Side-chain swaps in a minibinder against a phasin domain-containing protein

The surface covered by the binder was a largely hydrophobic helix face, bordered by charged residues, a short loop and part of another helix. It belonged to a phasin domain-containing protein from a Planctomycetaceae bacterium. The binder had 68 residues in four helices. All structures and binding outcomes here were computed, and none was measured.

Target sequence: MAAGDEDKIDIDRTPLFALVREITATHLFVWTLLPSGGLQSTKIPLGSVGQKVSDAARIMDRNLDQAVVMLNAASVAFDTAVQRWEGQARQSEETLKRSAKPGKLGQIVAKHNQVRPRLAPVKSVFRRAVSTLQNAQIEMRRRDAVVPDRPNDEP

Starting binder: SEDKEELERLLEEFAEAIANGDESAKEVLQRIRDFIHERGYDEELFEILYERFKEILYKYPDKFYLLQ

Computed backbone of the complex, before any changes:
Amino acid sequence: MAAGDEDKIDIDRTPLFALVREITATHLFVWTLLPSGGLQSTKIPLGSVGQKVSDAARIMDRNLDQAVVMLNAASVAFDTAVQRWEGQARQSEETLKRSAKPGKLGQIVAKHNQVRPRLAPVKSVFRRAVSTLQNAQIEMRRRDAVVPDRPNDEP
Amino acid sequence: SEDKEELERLLEEFAEAIANGDESAKEVLQRIRDFIHERGYDEELFEILYERFKEILYKYPDKFYLLQ
Repeated sequence: MAAGDEDKIDIDRTPLFALVREITATHLFVWTLLPSGGLQSTKIPLGSVGQKVSDAARIMDRNLDQAVVMLNAASVAFDTAVQRWEGQARQSEETLKRSAKPGKLGQIVAKHNQVRPRLAPVKSVFRRAVSTLQNAQIEMRRRDAVVPDRPNDEP
Repeated sequence: SEDKEELERLLEEFAEAIANGDESAKEVLQRIRDFIHERGYDEELFEILYERFKEILYKYPDKFYLLQ
């Protein structure tokens, strides 16, 4: 009986490529708008998130289960980075409300409000990429269940 | 609107550097950053910038290495 190598799952990489592009474009935008240090908020550290996505993509042909774990970990790292930045951004706004002229407050709020809505599309693309790999896991498990000696499992 | 024209020029220069695999892409990106910092309150420029970055990286997905 032959192994199942000729039945390999062809995994659609389009969502992973889209995710890397979205992370990179958002990183460039944040880097361009938000200087580090001073009274403005810190950068969102998207570089490490992007590396985790790249790592998952590198191993997915060899170990799909681990790639899914790594991609989910990258998604959590993204959420953590955004949450940390949002807290820092709010703290900066509060500090300026107490001490800065209304013009400076308005300028930093405007920059923050340009960044905030552009973070949600990254999460949407993450969900699509995770779903794609998880569907590939399901398909791989279905093909592995070709052997007829598994009669006891019910839904 | 002269600011819009200048930003579009810089973004086109960036897009050409990326398309050609030219390592000058980072230098052009720095010039775009400097330009935006001088004019950081213009929401129309921010929208142009964001959409254009997405278009360029979508069109040239194999050129990401030029940015790091």

At the start, binder helix 3 lay along target A25, L28 and F29, with salt bridges to target E22 and R118. Binder helix 2 covered target W31 and T32 near the loop, and helix 4 reached target V20, R21 and L28. Each mutant was made from, and compared with, the best design so far, called the baseline.

Our model suggested that H37->Q, in binder helix 2, greatly enhanced recognition of the target. The histidine had hydrogen-bonded to the backbone of target T32 and rested against P35. Glutamine gave up P35 but bonded to the backbone of target T32, L33 and L34. Its flexible amide, both donor and acceptor, probably suited the backbone groups exposed where the target helix ended. This mutant became the baseline.

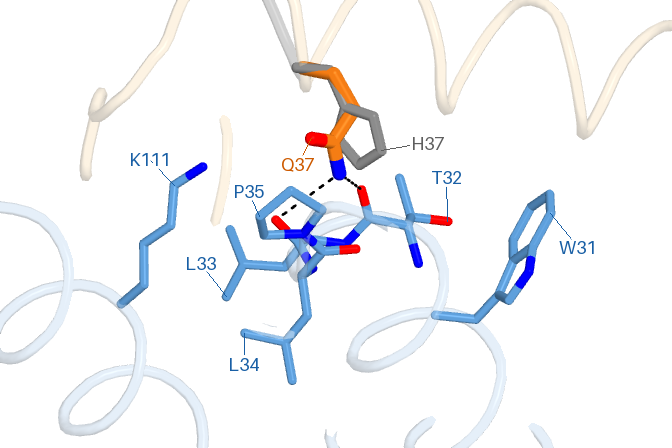
H37->Q beside target T32, L33, L34 and P35, with the old side chain gray, the new one orange and target residues blue. Here and below, any dashes link polar atoms that lie close in one sampled model; the discussion ignores those that don't recur across predictions.

The mutant with Q30->E, F46->L and L49->F, set against the baseline, was a far weaker predicted binder. Binder Q30 in helix 2 had touched target W31, while F46 and L49 in helix 3 both met target F29. The mutant could not be placed reliably, so the effects of the added charge and the reshaped hydrophobic patch remained unresolved.

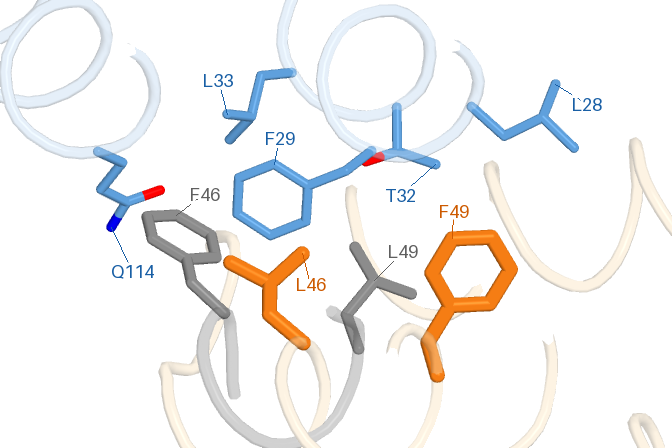
F46->L and L49->F near target F29, T32, L33 and Q114.

In terms of predicted binding, F53->I made the binder far inferior to the baseline. From the middle of helix 3, the phenylalanine had covered target A25, L28 and F29. Isoleucine kept A25 and L28 but seemed too short to reach F29. Elsewhere, binder I36 lost target T32, and the binder loop residue Y41 lost target Q114.

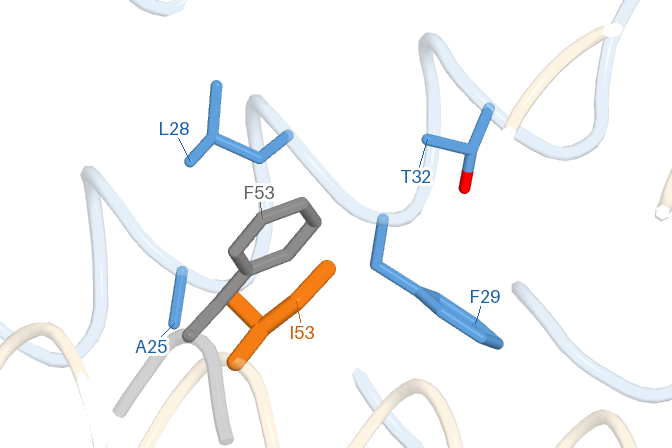
F53->I facing target A25, L28 and F29.

Logged Q37->R, F46->W and L67->R. Predicted affinity for the target: much worsened. No dependable complex emerged. The swaps had replaced the amide bonded to the target backbone, enlarged the ring beside target F29 and L33, and put a charge where helix 4 met target L28. Any of them could have been responsible.

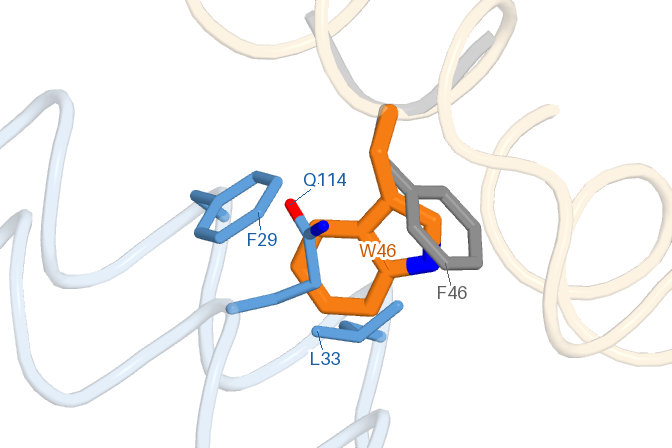
F46->W laid onto the earlier design's pose, beside target F29, L33 and Q114.

Our model suggested that Y50->F, F53->I and K63->Q together severely hindered recognition. Without its hydroxyl, binder position 50 in helix 3 lost the hydrogen bond to target E22, though the ring kept F29 and R118 and added A25. Binder I53 again missed target F29, and position 63 in helix 4 made no lasting contact in either form. F53->I had been very costly alone and may have sufficed here.

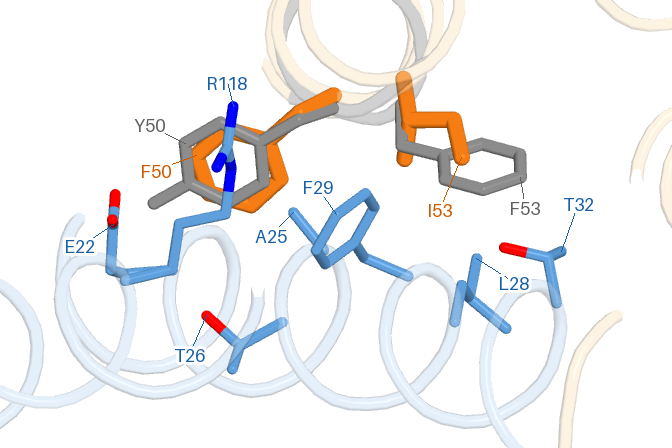
Y50->F and F53->I among target E22, A25, L28, F29 and R118.

Set against the baseline, the mutant carrying L29->A, E43->M and L57->S was computed to be a much weaker binder. Binder A29 still touched target W31, and M43 in helix 3 settled against target Q114, which the glutamate had only grazed. Further along that helix, S57 kept target T24 but lost A25. Binder F64 moved from target V20 to T24 and L28, binder P61 met target R21, and binder Y41 left target Q114. The interface had apparently shifted, with no single swap identifiable as the cause.

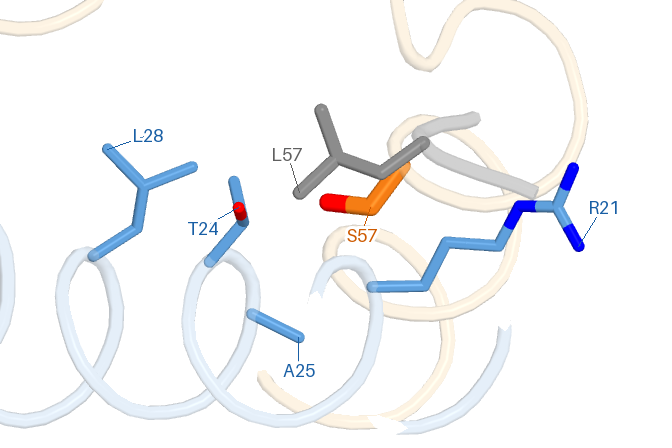
L57->S near target R21, T24, A25 and L28.

For binding the target, L29->A alone was expected to leave the binder inferior to the baseline. This helix 2 position touched target W31 before and after, but alanine presumably covered less of the broad indole ring. The loss was milder than in the preceding mutant, implying that the swaps at 43 or 57 had added to the damage there.

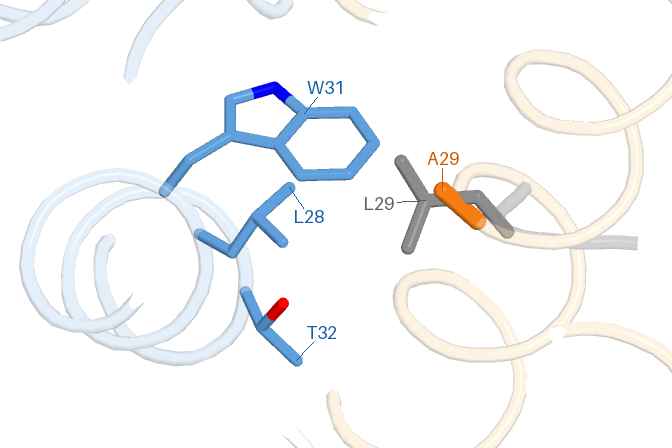
L29->A next to target L28, W31 and T32.

Logged Q37->L. Modelled affinity: sharply worsened. The prediction did not settle on a binding position. Leucine was close to glutamine in size, but its side chain could not hydrogen-bond to the backbone of target T32, L33 and L34, which pointed to polar chemistry as the value of binder Q37.

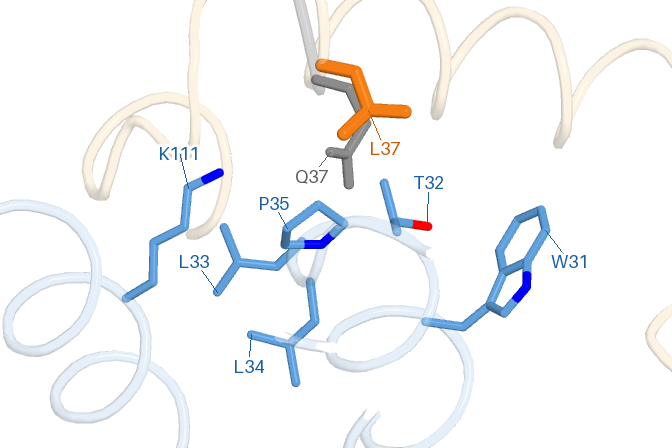
Q37->L laid onto the earlier design's pose, near target T32, L33 and L34.

Our model suggested that combining R33->M, E43->Y and K54->E strongly hindered recognition. Binder R33 in helix 2 had bonded to the backbone of target W31 and L34, K54 in helix 3 had formed a salt bridge with target E22, and E43 had only brushed target Q114. The mutant's placement was uncertain. Losing the arginine's donors and setting an acid opposite target E22 were both plausible causes.

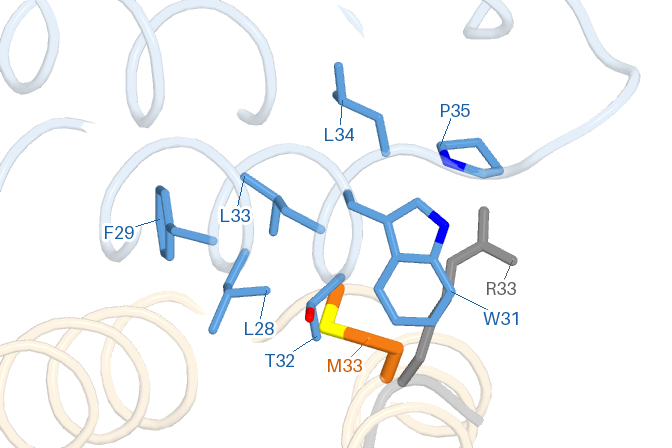
R33->M laid onto the earlier design's pose, by target W31, T32 and L34.

The F46->M mutant was a weaker predicted binder than the baseline. Methionine met the same target residues, F29, L33 and Q114, and binder R33 even gained contact with target P35 and a hydrogen bond to the backbone of target G37. The contacts did not explain the decline, though the more flexible side chain may have fitted less firmly.

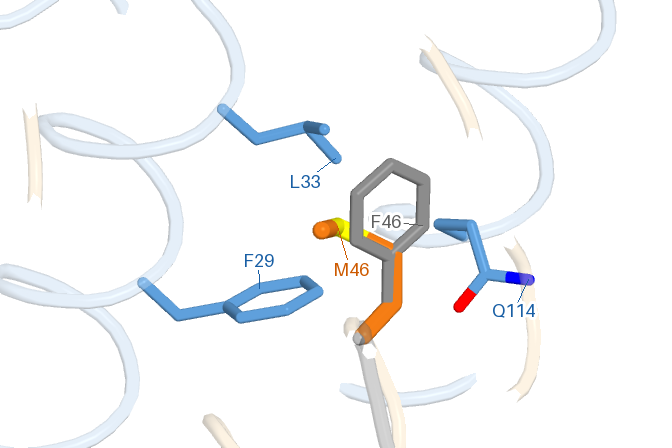
F46->M against target F29, L33 and Q114.

In computed binding, I32->Q, E43->V and Y58->E made the design far inferior to the baseline. Binder I32 in helix 2 and E43 had only skimmed target T32 and Q114, respectively, whereas Y58 in helix 3 had lain against target R21. Glutamate might in principle have paired with that arginine, but no trustworthy arrangement was found. Loss of the ring, or disturbance of the binder's own packing at position 32, may have contributed.

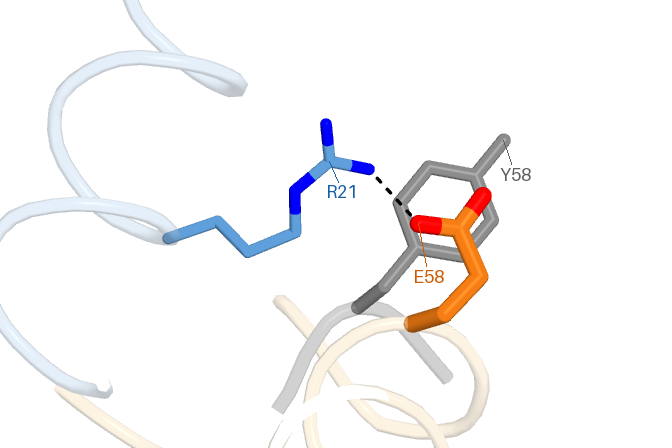
Y58->E beside target R21.

Logged Y50->H, F53->S and Y58->V. Expected affinity: greatly worsened. These helix 3 aromatics had covered a strip of the target from R21 to F29 and across to R118. The smaller replacements probably removed much of the buried surface, although the complex was too uncertain to show it.

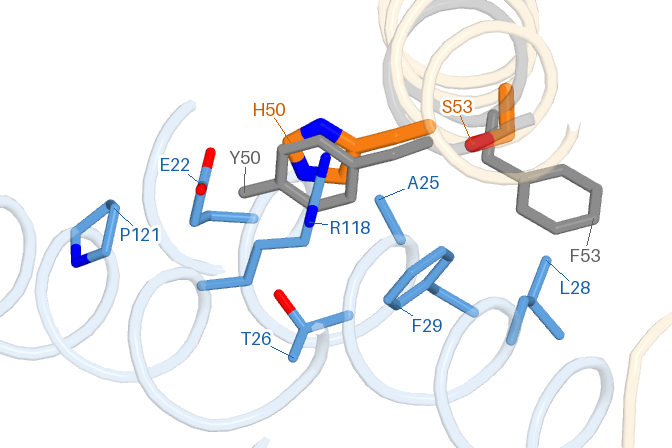
Y50->H and F53->S laid onto the earlier design's pose, near target E22, A25, L28, F29 and R118.

Our model suggested that L29->M, E47->W and L67->V greatly hindered recognition. In the baseline, binder L29 and L67 leaned on target W31 and L28, respectively, and E47 in helix 3 only just reached target R118. With no reliable placement, the altered leucine sites could not be separated from the exchange of an acid for a bulky ring.

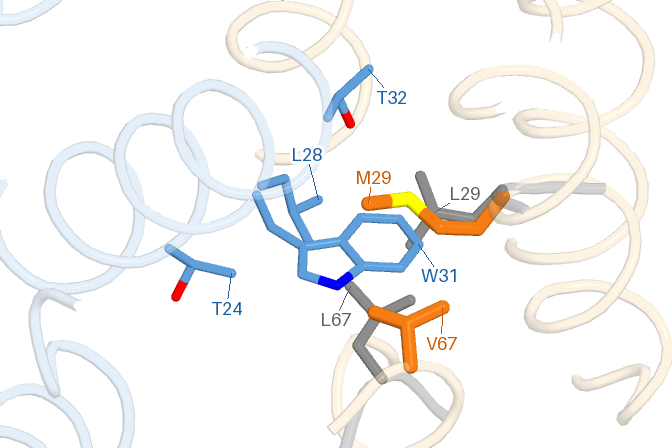
L29->M and L67->V laid onto the earlier design's pose, with target T24, L28, W31 and T32.

The mutant with Q37->V, Y50->E and K54->H, compared with the baseline, was modelled as a far weaker binder. Its bound position was unresolved. Valine could not reproduce the glutamine's bonds to the target backbone. Near target E22, the other swaps added a like charge and replaced the salt-bridging lysine with a mostly neutral residue, so each change was a plausible liability.

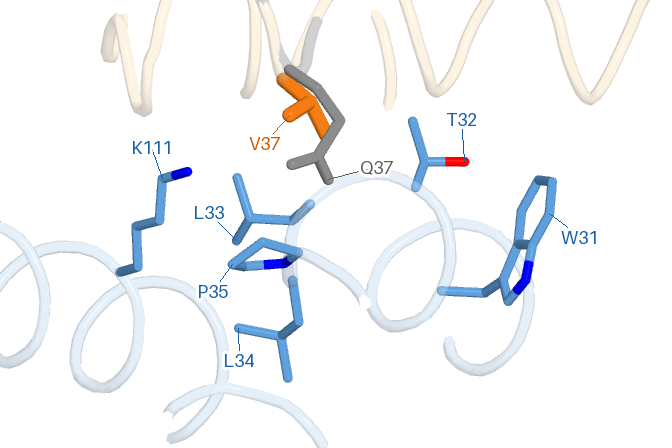
Q37->V laid onto the earlier design's pose, beside target T32, L33 and L34.

In terms of binding the target, Q37->R alone was predicted to make the binder much inferior to the baseline. Arginine kept the backbone bond to target L34 and touched P35, but lost the bonds to T32 and L33. Being able to donate hydrogen bonds was apparently insufficient without glutamine's length and geometry.

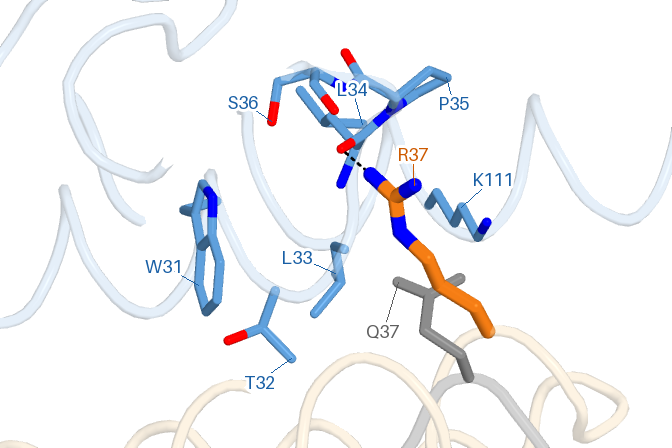
Q37->R alongside target T32, L33, L34 and P35.

Logged L49->V. Computed affinity: severely worsened. Leucine in helix 3 had sat against target F29 and T32, which the shorter valine scarcely reached. Binder Y41 also lost its hydrogen bond and packing with target Q114. The position seemed to need reach as well as hydrophobicity.

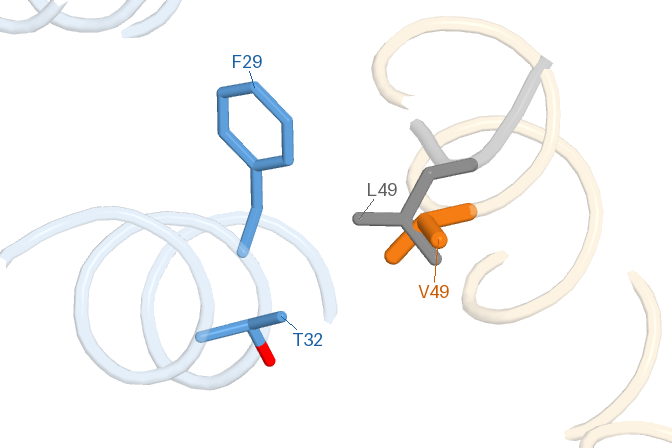
L49->V opposite target F29 and T32.

Our model suggested that L57->N strongly hindered recognition. Leucine had rested on target T24 and A25. Asparagine kept T24 and met R21, bonding to its backbone, but lost A25. As in the mutant containing serine here, binder P61 gained target R21, binder F64 traded target V20 for T24, and binder Y41 lost its bond to target Q114. The new polar bond apparently did not repay the lost hydrophobic fit.

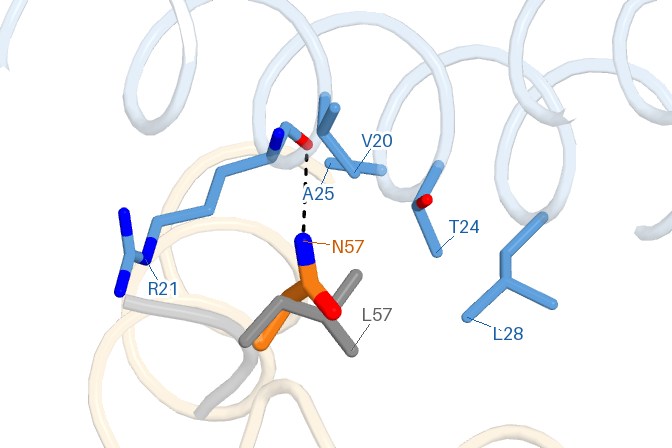
L57->N among target V20, R21, T24 and A25.

The mutant with F46->I, K63->Q and F64->I, set against the baseline, was a stronger predicted binder. Binder I46 retained target F29, L33 and Q114, and position 63 still had no steady partner. In helix 4, I64 kept target V20 and exchanged R21 for T24. Binder F14 in helix 1 gained target L28, and binder Y41 gained target K111. The compact isoleucines may have let the helices seat more closely, but no swap was tested alone. All three were carried into the new baseline.

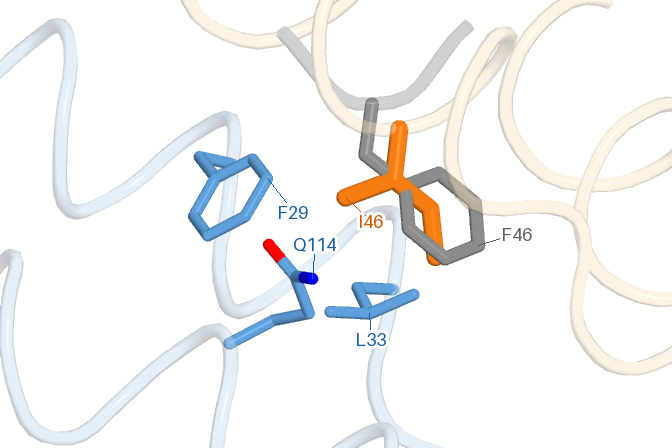
F46->I beside target F29, L33 and Q114.

In modelled binding, F53->W made the design far inferior to this baseline. Phenylalanine had contacted target L28 and F29, whereas tryptophan kept only L28. Binder L29 gained target L28 and binder Y41 gained target L33, but binder F14 lost target L28, and both the packing of binder I36 and the hydrogen bond of binder Q37 to target L33 disappeared. The larger ring probably pushed the interface out of register.

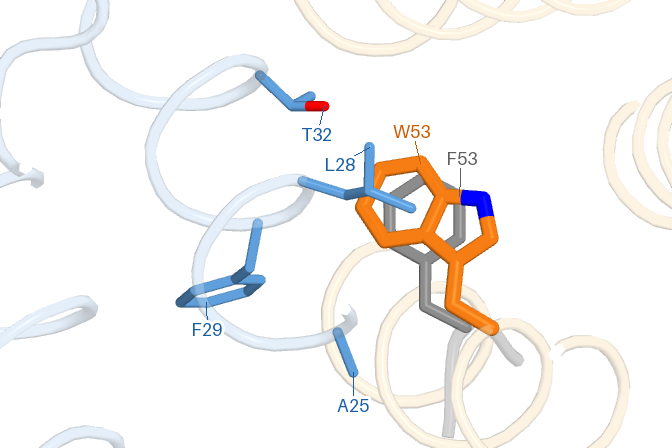
F53->W near target A25, L28, F29 and T32.

The best design overall carried H37->Q, F46->I, K63->Q and F64->I. It was predicted to bind far better than the start, with a confidently modelled interface.

Final binder: SEDKEELERLLEEFAEAIANGDESAKEVLQRIRDFIQERGYDEELIEILYERFKEILYKYPDQIYLLQ

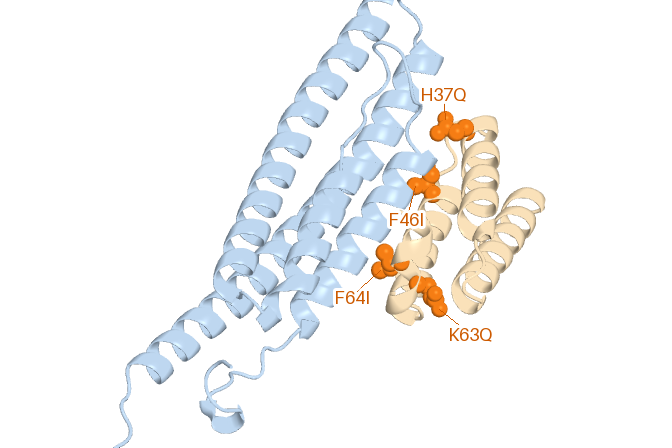
The whole final complex, with the target pale blue, the binder pale orange and the side chains that differ from the start as orange spheres.

The predictions favored a closely fitted hydrophobic center with a polar anchor at the end of the target helix. The anchor was glutamine at binder position 37, bonded to the backbone of target T32, L33 and L34, where histidine, leucine and arginine all fared far worse. In the center, single swaps supported phenylalanine at binder 53 against target L28 and F29, and leucines at binder 49 against target F29 and T32, at 57 against target T24 and A25, and at 29 against target W31. Isoleucines at binder 46 and 64 were favored as a set with Q63.

The favored design also kept binder R33 on the target backbone, E47 and K54 paired with target R118 and E22, and tyrosines at 41, 50 and 58 against target Q114, F29 and R21, respectively, although none of these was tested singly. The predictions argued against shortening the interface leucines, making position 57 polar, placing methionine at 46, or going either smaller or larger than phenylalanine at 53.